A leucine on one of the target's helices lies beneath much of the starting binder, and nonpolar and charged side chains surround it. The target is a hemerythrin domain-containing protein from an unclassified Sphingomonas, and the binder is a nanobody. All structures and binding outcomes here are predicted, not measured.

Target: MSHHSLERLIGDHRRIVALATALADAAVDPHQRPHQLRDAVDGLLEAVIPHLANGDRDIYPRLLACNDDPDARAAHDAIRRFEGAAVDWLGYGAHWHEEAIMRDRAGFAEATAQLIDQLHARMRSENELLYPLALQASAIRLRA

Starting nanobody: EVQLVESGGGLVQAGGSLRLSCVASGIISSSGWMAWYRQPPGNERDWVATIYRSITAYADSVKGRFTVSRDNAKNTLYLQMNSLEPEDTATYYCWDRANSIWGQGTLVTVSS

Predicted complex (target, then binder):
């Protein structure tokens, strides 16, 4: 059983959604300066990358080892689709340094929106499929 | 005061290999965010590769050819560059996010 709880994982999702929404709004606001956008990116990365890496390390391998549930195939397919997400966010954060944002504001906004859409899809699948299965498999506990 | 010093650049024929080094001369985070960027002649500085904790990421143009790694005991970031192409010609810069510092750069020239 991992050290993670459903309560904490859902708390992480709420924090990530708030940061992602703020960044998405800021990315299309012409009054936001490049350093303000970079600070918002850094805040989101700090929440997102550890969360994704912890799931990939501590939760998903246990779900991949469980093949007895009818939802196991759907869970395996979802985990495969999310493979590399932490790497994608790291690459996004490295590419969009302050000077890059200044040079290509529209490209930054598009890349940000695409990654945030993918993040929402992952969190929705986690809330609706993967975390319930993790509870059933005792890969996570209900409360910390 | 932290400084980053890149080395290992030079002239190489297409298809060749080089290994770049970036040595830190101060305290840096052993699991921190460090990266390689490059600036082709007359162009903007572009991202190449990043390492953060044990996670690595690469620009599409270098995937499968370049490998980033670090040796925390030596405070050194590496970039192994294989199958070099003339389009890889650039000054390569090391970057450390925690201290917000760049190195001075090392020039790589790939001839056809």
């Amino acid at each position: 059983m991992s050290h993670h709880s459903l309560e904490r994982l859902i708390g992480d999702h709420r924090r990530i959604v708030a940061l992602a929404t703020a960044l998405a709004d800021a990315a299309v606001d012409p009054h936001q300066r490049p350093h303000q956008l970079r600070d918002a990116v850094d805040g989101l990365l700090e929440a997102v990358i550890p969360h994704l890496a912890n799931g990939d390390r501590d939760i998903y391998p246990r779900l991949l080892a469980c093949n007895d549930d009818p939802d196991a195939r759907a869970a395996h397919d979802a985990i495969r689709r999310f493979e590399g997400a932490a790497v994608d966010w790291l690459g996004y954060g490295a590419h969009w340094h302050e000077e890059a944002i200044m040079r290509d504001r529209a490209g930054f906004a598009e890349a940000t929106a695409q990654l945030i859409d993918q993040l929402h899809a992952r969190m929705r699948s986690e809330n609706e499929l993967l975390y319930p299965l993790a509870l059933q498999a005792s890969a996570i506990r209900l409360r910390a | 005061e932290v400084q980053l010093v890149e080395s290992g650049g030079g002239l190489v024929q297409a298809g060749g290999s080089l290994r770049l080094s970036c040595v830190a001369s101060g305290i840096i985070s052993s699991s921190g965010w460090m990266a390689w960027y490059r600036q082709p002649p007359g162009n903007e500085r572009d991202w190449v590769a990043t390492i953060y904790r044990s996670i690595t990421a690469y620009a599409d143009s270098v995937k499968g050819r370049f490998t980033v790694s670090r040796d925390n005991a030596k405070n050194t970031l590496y970039l192994q560059m294989n199958s070099l192409e003339p389009e890889d010609t650039a000054t390569y810069y090391c970057w450390d996010r925690a201290n917000s510092i760049w190195g001075q750069g090392t020039l790589v020239t790939v001839s056809s």

That leucine is the target's Leu90. Numbering is sequential along each chain, not by antibody convention. Substituted residues always belong to the binder, and the residues they touch to the target. Each candidate is compared with the working design, the best so far.

## Candidate 1

Problem: In the CDR2 loop, Tyr52 packs against Ile49 and Leu90, Arg53 grazes Pro50, and Ile55 covers Ala53, Val87 and Leu90. What is the predicted effect of Y52L, R53H and I55A on binding?

Solution: Negative, with no reliable pose. Shrinking two side chains together may leave this nonpolar patch underfilled.

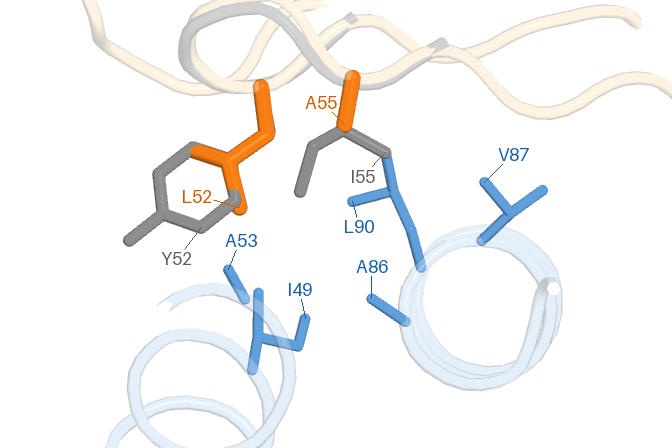
Y52L and I55A on the earlier pose near Ile49, Val87 and Leu90, with old side chains gray, new ones orange and target residues blue. Throughout, dashed lines are the polar contacts of just the one model drawn; the discussion ignores those that don't recur across predictions.

## Candidate 2

Problem: Beside Tyr52 and Ile55, Thr56 brushes Val87 and Leu90, and Ala57 rests on Leu90. Does predicted binding survive Y52V, I55M, T56D and A57R intact?

Solution: No, it weakens, and the pose is uncertain. Two new charges may suit this greasy surface poorly.

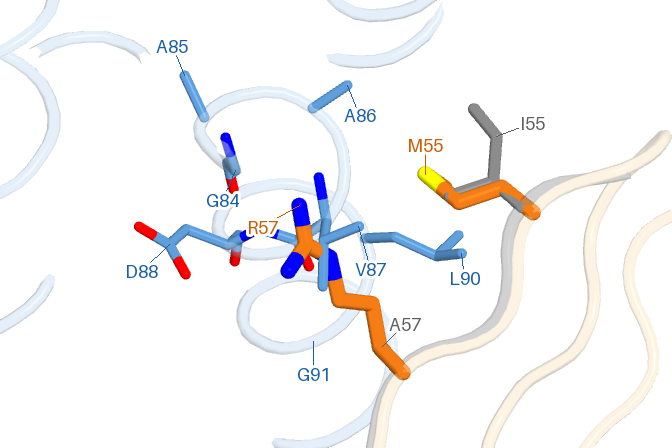
I55M and A57R on the earlier pose, near Val87, Asp88 and Leu90.

## Candidate 3

Problem: Y52F, R53I and A57V alter contacts with Ile49, Pro50 and Leu90. Is this variant worth pursuing?

Solution: No, it is predicted to bind worse, without settling into place. Branched valine might crowd Leu90 where alanine fits.

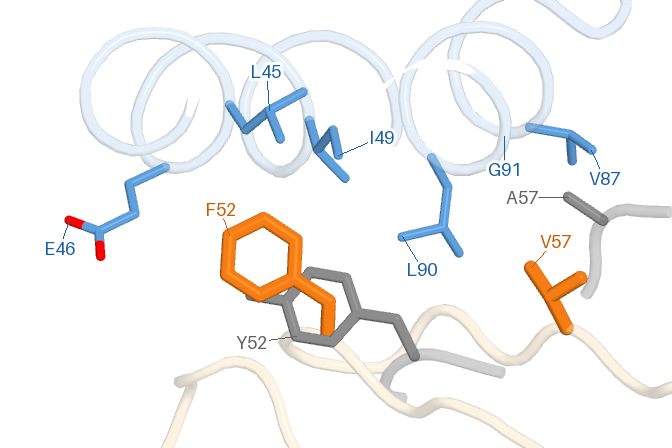
Y52F and A57V near Ile49, Val87 and Leu90.

## Candidate 4

Problem: Ile55 covers Ala53, Val87 and Leu90, while Ser100 in CDR3 has no lasting contact. What would you expect from Y52F, R53I, I55V and S100N?

Solution: Expect stronger binding, probably; this becomes the working design. Phe52 keeps tyrosine's contacts, Ile53 packs against Pro50, and Val55 trades Ala53 for Ile49 and Ala86. Asn100 stays unengaged. Better nonpolar packing may outweigh two framework losses, the hydrogen bond from Tyr37 to the target's Ala94 backbone and Trp47's contact with Gly91.

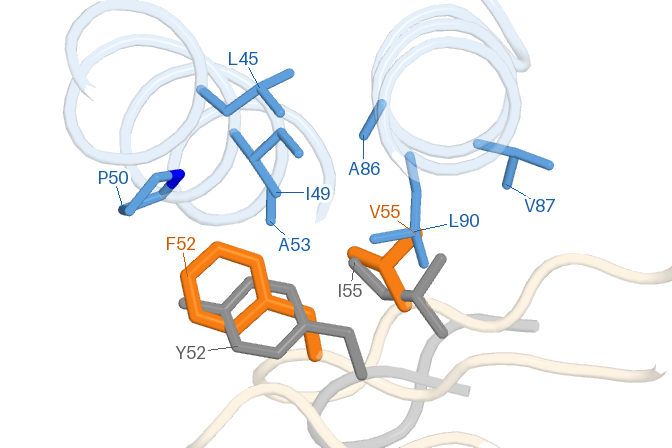
I55V and Y52F near Ile49, Ala86, Val87 and Leu90.

## Candidate 5

Problem: Ser31 and Gly32 in CDR1 have no lasting target contacts. Is the S31T, G32S variant predicted to be a stronger binder?

Solution: No, far weaker, with no dependable pose. Contacts do not explain this; the loop may need glycine's backbone freedom.

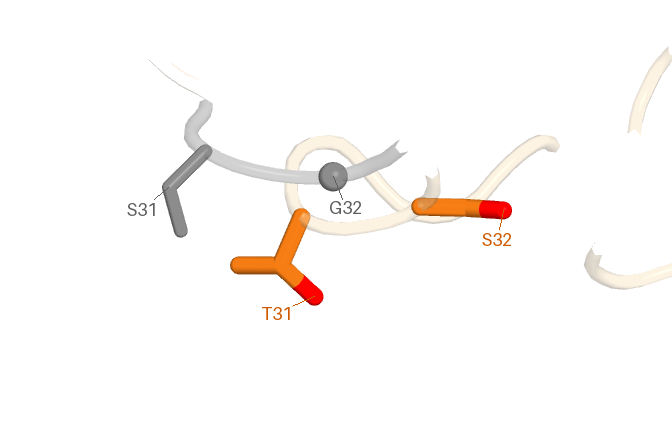
S31T and G32S, with no target residue close enough to draw.

## Candidate 6

Problem: Trp33 lies against Leu45, Leu90 and Gly93, and Ile53 against Pro50. Are W33Q and I53R together predicted to gain affinity?

Solution: No, they reduce it sharply, and the pose is unresolved. In this setting, the polar replacements may not repay the lost packing.

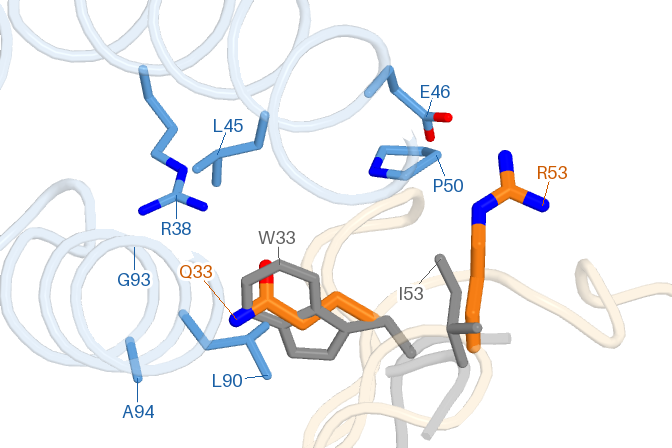
W33Q and I53R near Leu45, Glu46, Pro50 and Leu90.

## Candidate 7

Problem: Trp33, Val55 and Ala57 all touch Leu90, and Ile53 touches Pro50. How do W33S, I53V, V55I and A57G affect predicted binding?

Solution: Very negatively, with no convincing pose. Three side chains shrink, probably giving up contact area.

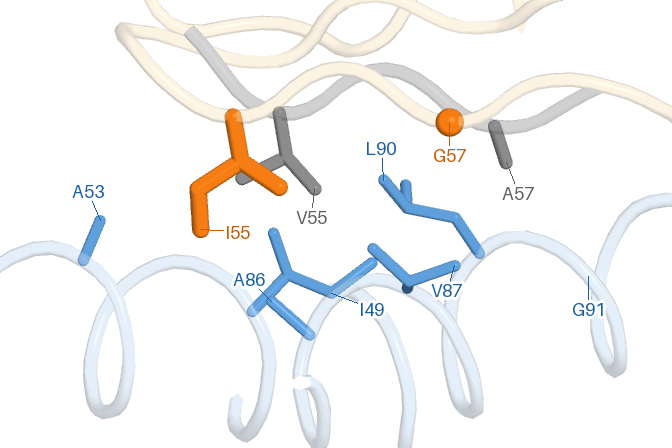
V55I and A57G near Ile49, Val87 and Leu90.

## Candidate 8

Problem: Ser31 has no steady partner, and Phe52 sits on Ile49 and Leu90. Does predicted binding survive S31T and F52M?

Solution: Yes, and it improves, so both enter the working design. Thr31 grazes Pro50, and Met52 keeps both contacts, perhaps fitting better through its flexibility. The binder's Trp33 leaves Leu90 and Gly93 for Asp42 and Glu46. Since S31T is tolerated here, G32S looks the likelier problem in candidate 5.

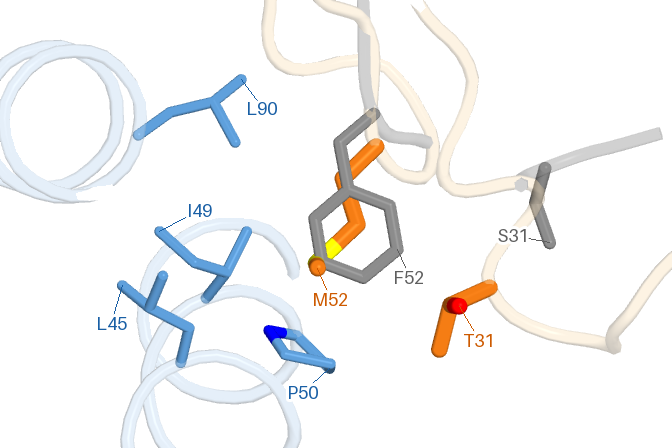
F52M and S31T near Ile49, Pro50 and Leu90.

## Candidate 9

Problem: Thr31 and Ile53 meet Pro50, and Ser54 brushes the target's Arg57. The binder's Arg97 forms a salt bridge with Asp42 but lies near like-charged Arg38. Is T31W, I53F, S54N, R97G worth pursuing?

Solution: No, it is predicted to bind far worse, with no clear placement. Two new rings may crowd Pro50, and glycine cannot pair with Asp42.

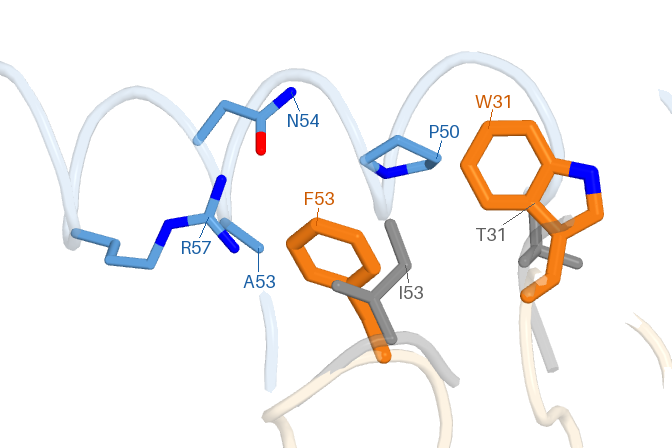
I53F and T31W near the target's Pro50, Ala53 and Arg57.

## Candidate 10

Problem: Trp33 lies on Asp42, Leu45 and Glu46, Ile51 skims Leu90, and Arg97 pairs with Asp42. What would you expect from W33Y, I51L and R97F?

Solution: Expect much weaker binding, likely, and no trustworthy pose. Phenylalanine offers the charged Arg38 and Asp42 no hydrogen bond, which may be costly.

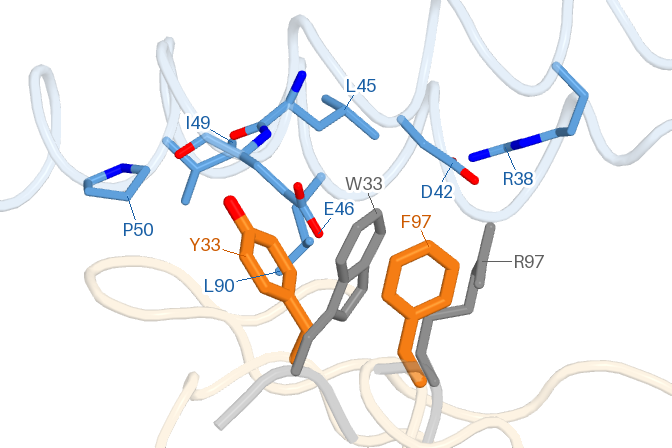
W33Y and R97F on the earlier pose, near Arg38, Asp42 and Leu45.

## Candidate 11

Problem: Val55 packs among Ile49, Ala86, Val87 and Leu90, and Thr56 skims the last two. Do W33Y, I51L, V55I and T56W make a stronger predicted binder?

Solution: No, a far weaker one, without a settled pose. Tryptophan may be too bulky at 56, though the substitutions shared with candidate 10 are also suspect.

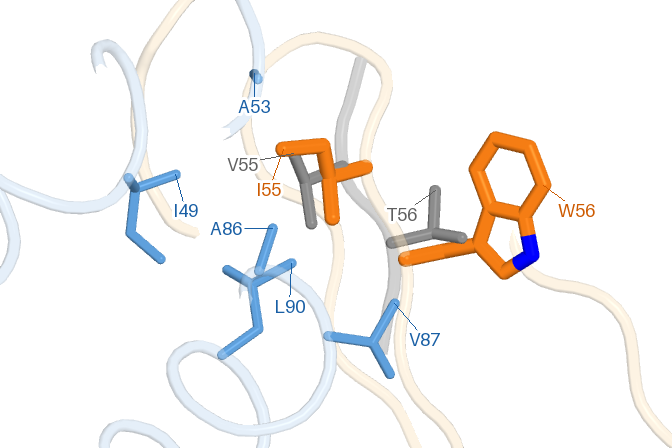
V55I and T56W near Ile49, Val87 and Leu90.

## Candidate 12

Problem: W33F, I51Q, I53V and V55A alter residues touching Leu45, Ile49, Pro50 and Leu90, among others. Is this a predicted gain of affinity?

Solution: No, a large loss, with the pose in doubt. Three smaller side chains and a polar one plausibly thin the hydrophobic contact.

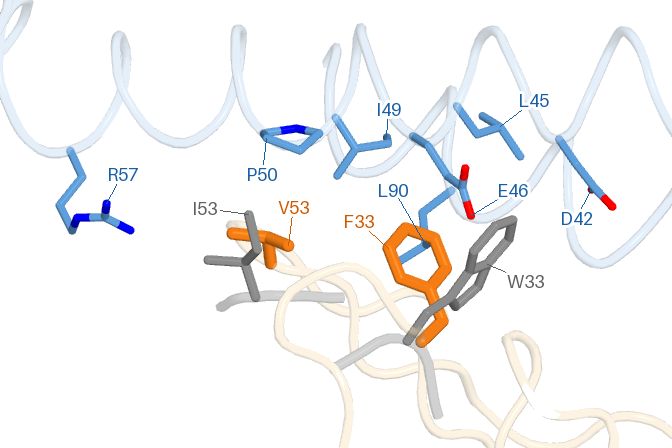
W33F and I53V on the earlier pose, near Leu45, Glu46 and Pro50.

## Candidate 13

Problem: Val55 and Ala57 rest on Leu90, and Arg97 pairs with Asp42. What is the predicted effect of V55G, A57Y and R97E?

Solution: Strongly negative, with no credible pose. Glycine removes valine's packing, tyrosine may crowd Leu90, and glutamate could repel Asp42.

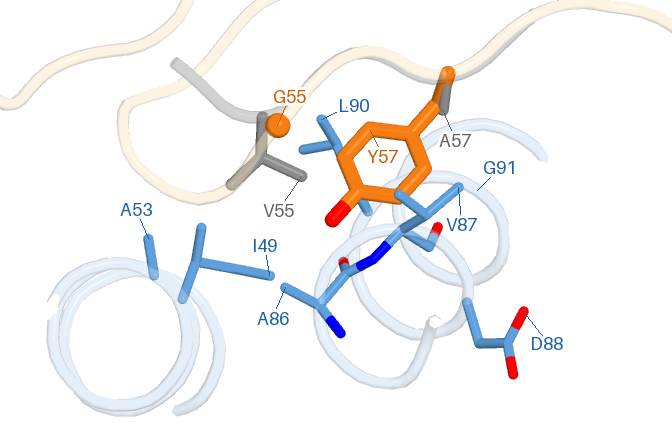
V55G and A57Y on the earlier pose, near Ile49, Val87 and Leu90.

## Candidate 14

Problem: Trp33 and Arg97 both meet Asp42, while Thr50 and Thr56 touch Leu90. Does predicted binding survive W33D, T50D, T56D and R97Y?

Solution: No, it weakens greatly, and no firm pose emerges. The aspartates would face acidic or nonpolar neighbors, both probably unfavorable.

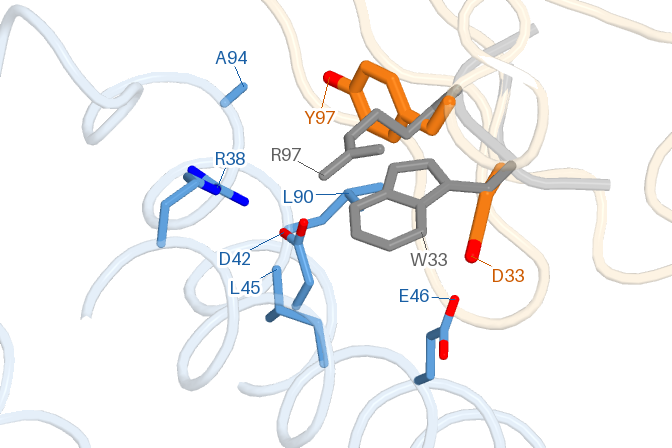
R97Y and W33D near Arg38, Asp42 and Glu46.

## Candidate 15

Problem: Thr31 and Ile53 touch Pro50, Ala57 touches Leu90, and Arg97 pairs with Asp42. Is T31I, I53V, A57R, R97G worth pursuing?

Solution: No, it is predicted to bind much worse, with no assured placement. Arginine may not fit at 57, and glycine again abandons Asp42.

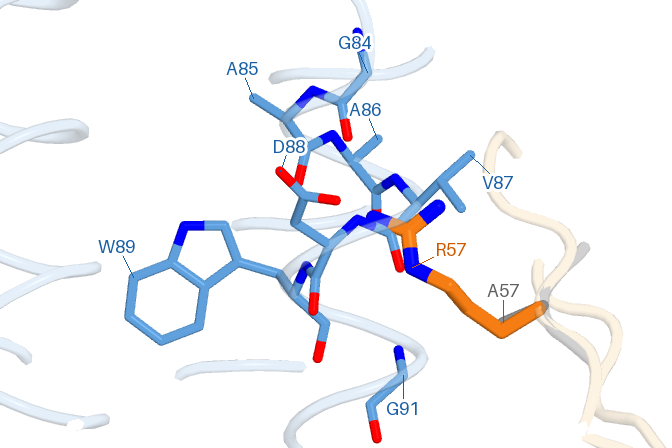
A57R near Val87, Asp88 and Gly91.

## Candidate 16

Problem: Trp33 lies on Asp42, Leu45 and Glu46, Ile53 on Pro50, and Arg97 near both Arg38 and Asp42. What would you expect from W33Q, I53R and R97S?

Solution: Expect much stronger binding, probably; all three are kept. Gln33 hydrogen-bonds to Arg38 and the Leu90 backbone and packs against Leu90 and Gly93. Arg53 keeps Pro50 and forms a salt bridge with Glu46. Ser97 hydrogen-bonds to both Arg38 and Asp42. Elsewhere in the binder, Thr31 bonds to Glu46, Tyr37 regains its Ala94 bond and meets the target's His97, and Ala57 leaves Leu90.

Serine plausibly removes the repulsion with Arg38 while still satisfying Asp42. Yet W33Q and I53R fare badly in candidate 6, which lacks Thr31 and Met52 as well as Ser97, so no single substitution earns the credit.

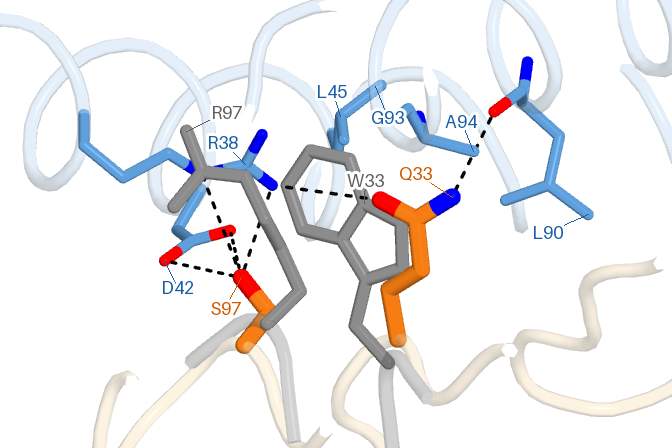
W33Q and R97S near Arg38, Asp42 and Leu90, with the old binder laid onto the new pose.

## What the target wants

Candidate 16 is the best overall, with a confidently modelled interface and far better predicted binding than the start.

Final nanobody: EVQLVESGGGLVQAGGSLRLSCVASGIISSTGQMAWYRQPPGNERDWVATIMRSVTAYADSVKGRFTVSRDNAKNTLYLQMNSLEPEDTATYYCWDSANNIWGQGTLVTVSS

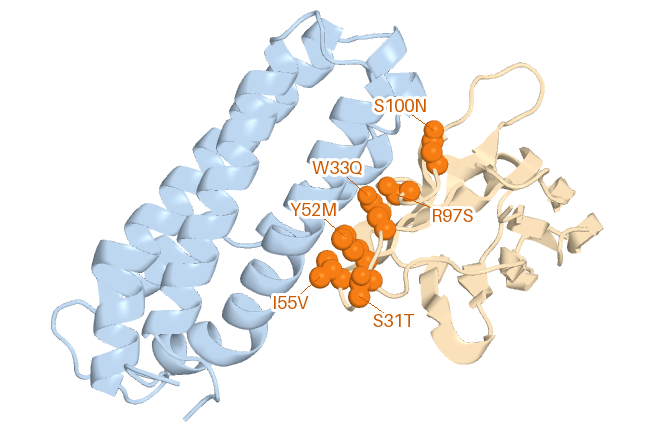
The final complex, with the target pale blue, the binder pale orange and side chains that differ from the start as orange spheres.

The predictions favor moderately sized hydrophobic side chains over the target's Ile49, Val87 and Leu90, supplied by the binder's Met52 and Val55, with Thr50 alongside. For the charged region, they favor a combination: neutral hydrogen-bonders at binder positions 33 and 97 facing Arg38 and Asp42, and Thr31 and Arg53 facing Glu46. The binder's Tyr37, Trp47, Trp95 and Trp102 add aromatic contacts around the target's Ala94 and His97, while its Asn100 bonds to Glu98.

The predictions discourage acidic side chains facing Asp42 or Leu90, bulk at binder positions 56 and 57, alanine or glycine at 55, and replacing Gly32. Each warning comes from substitutions made in groups, so all remain inferences.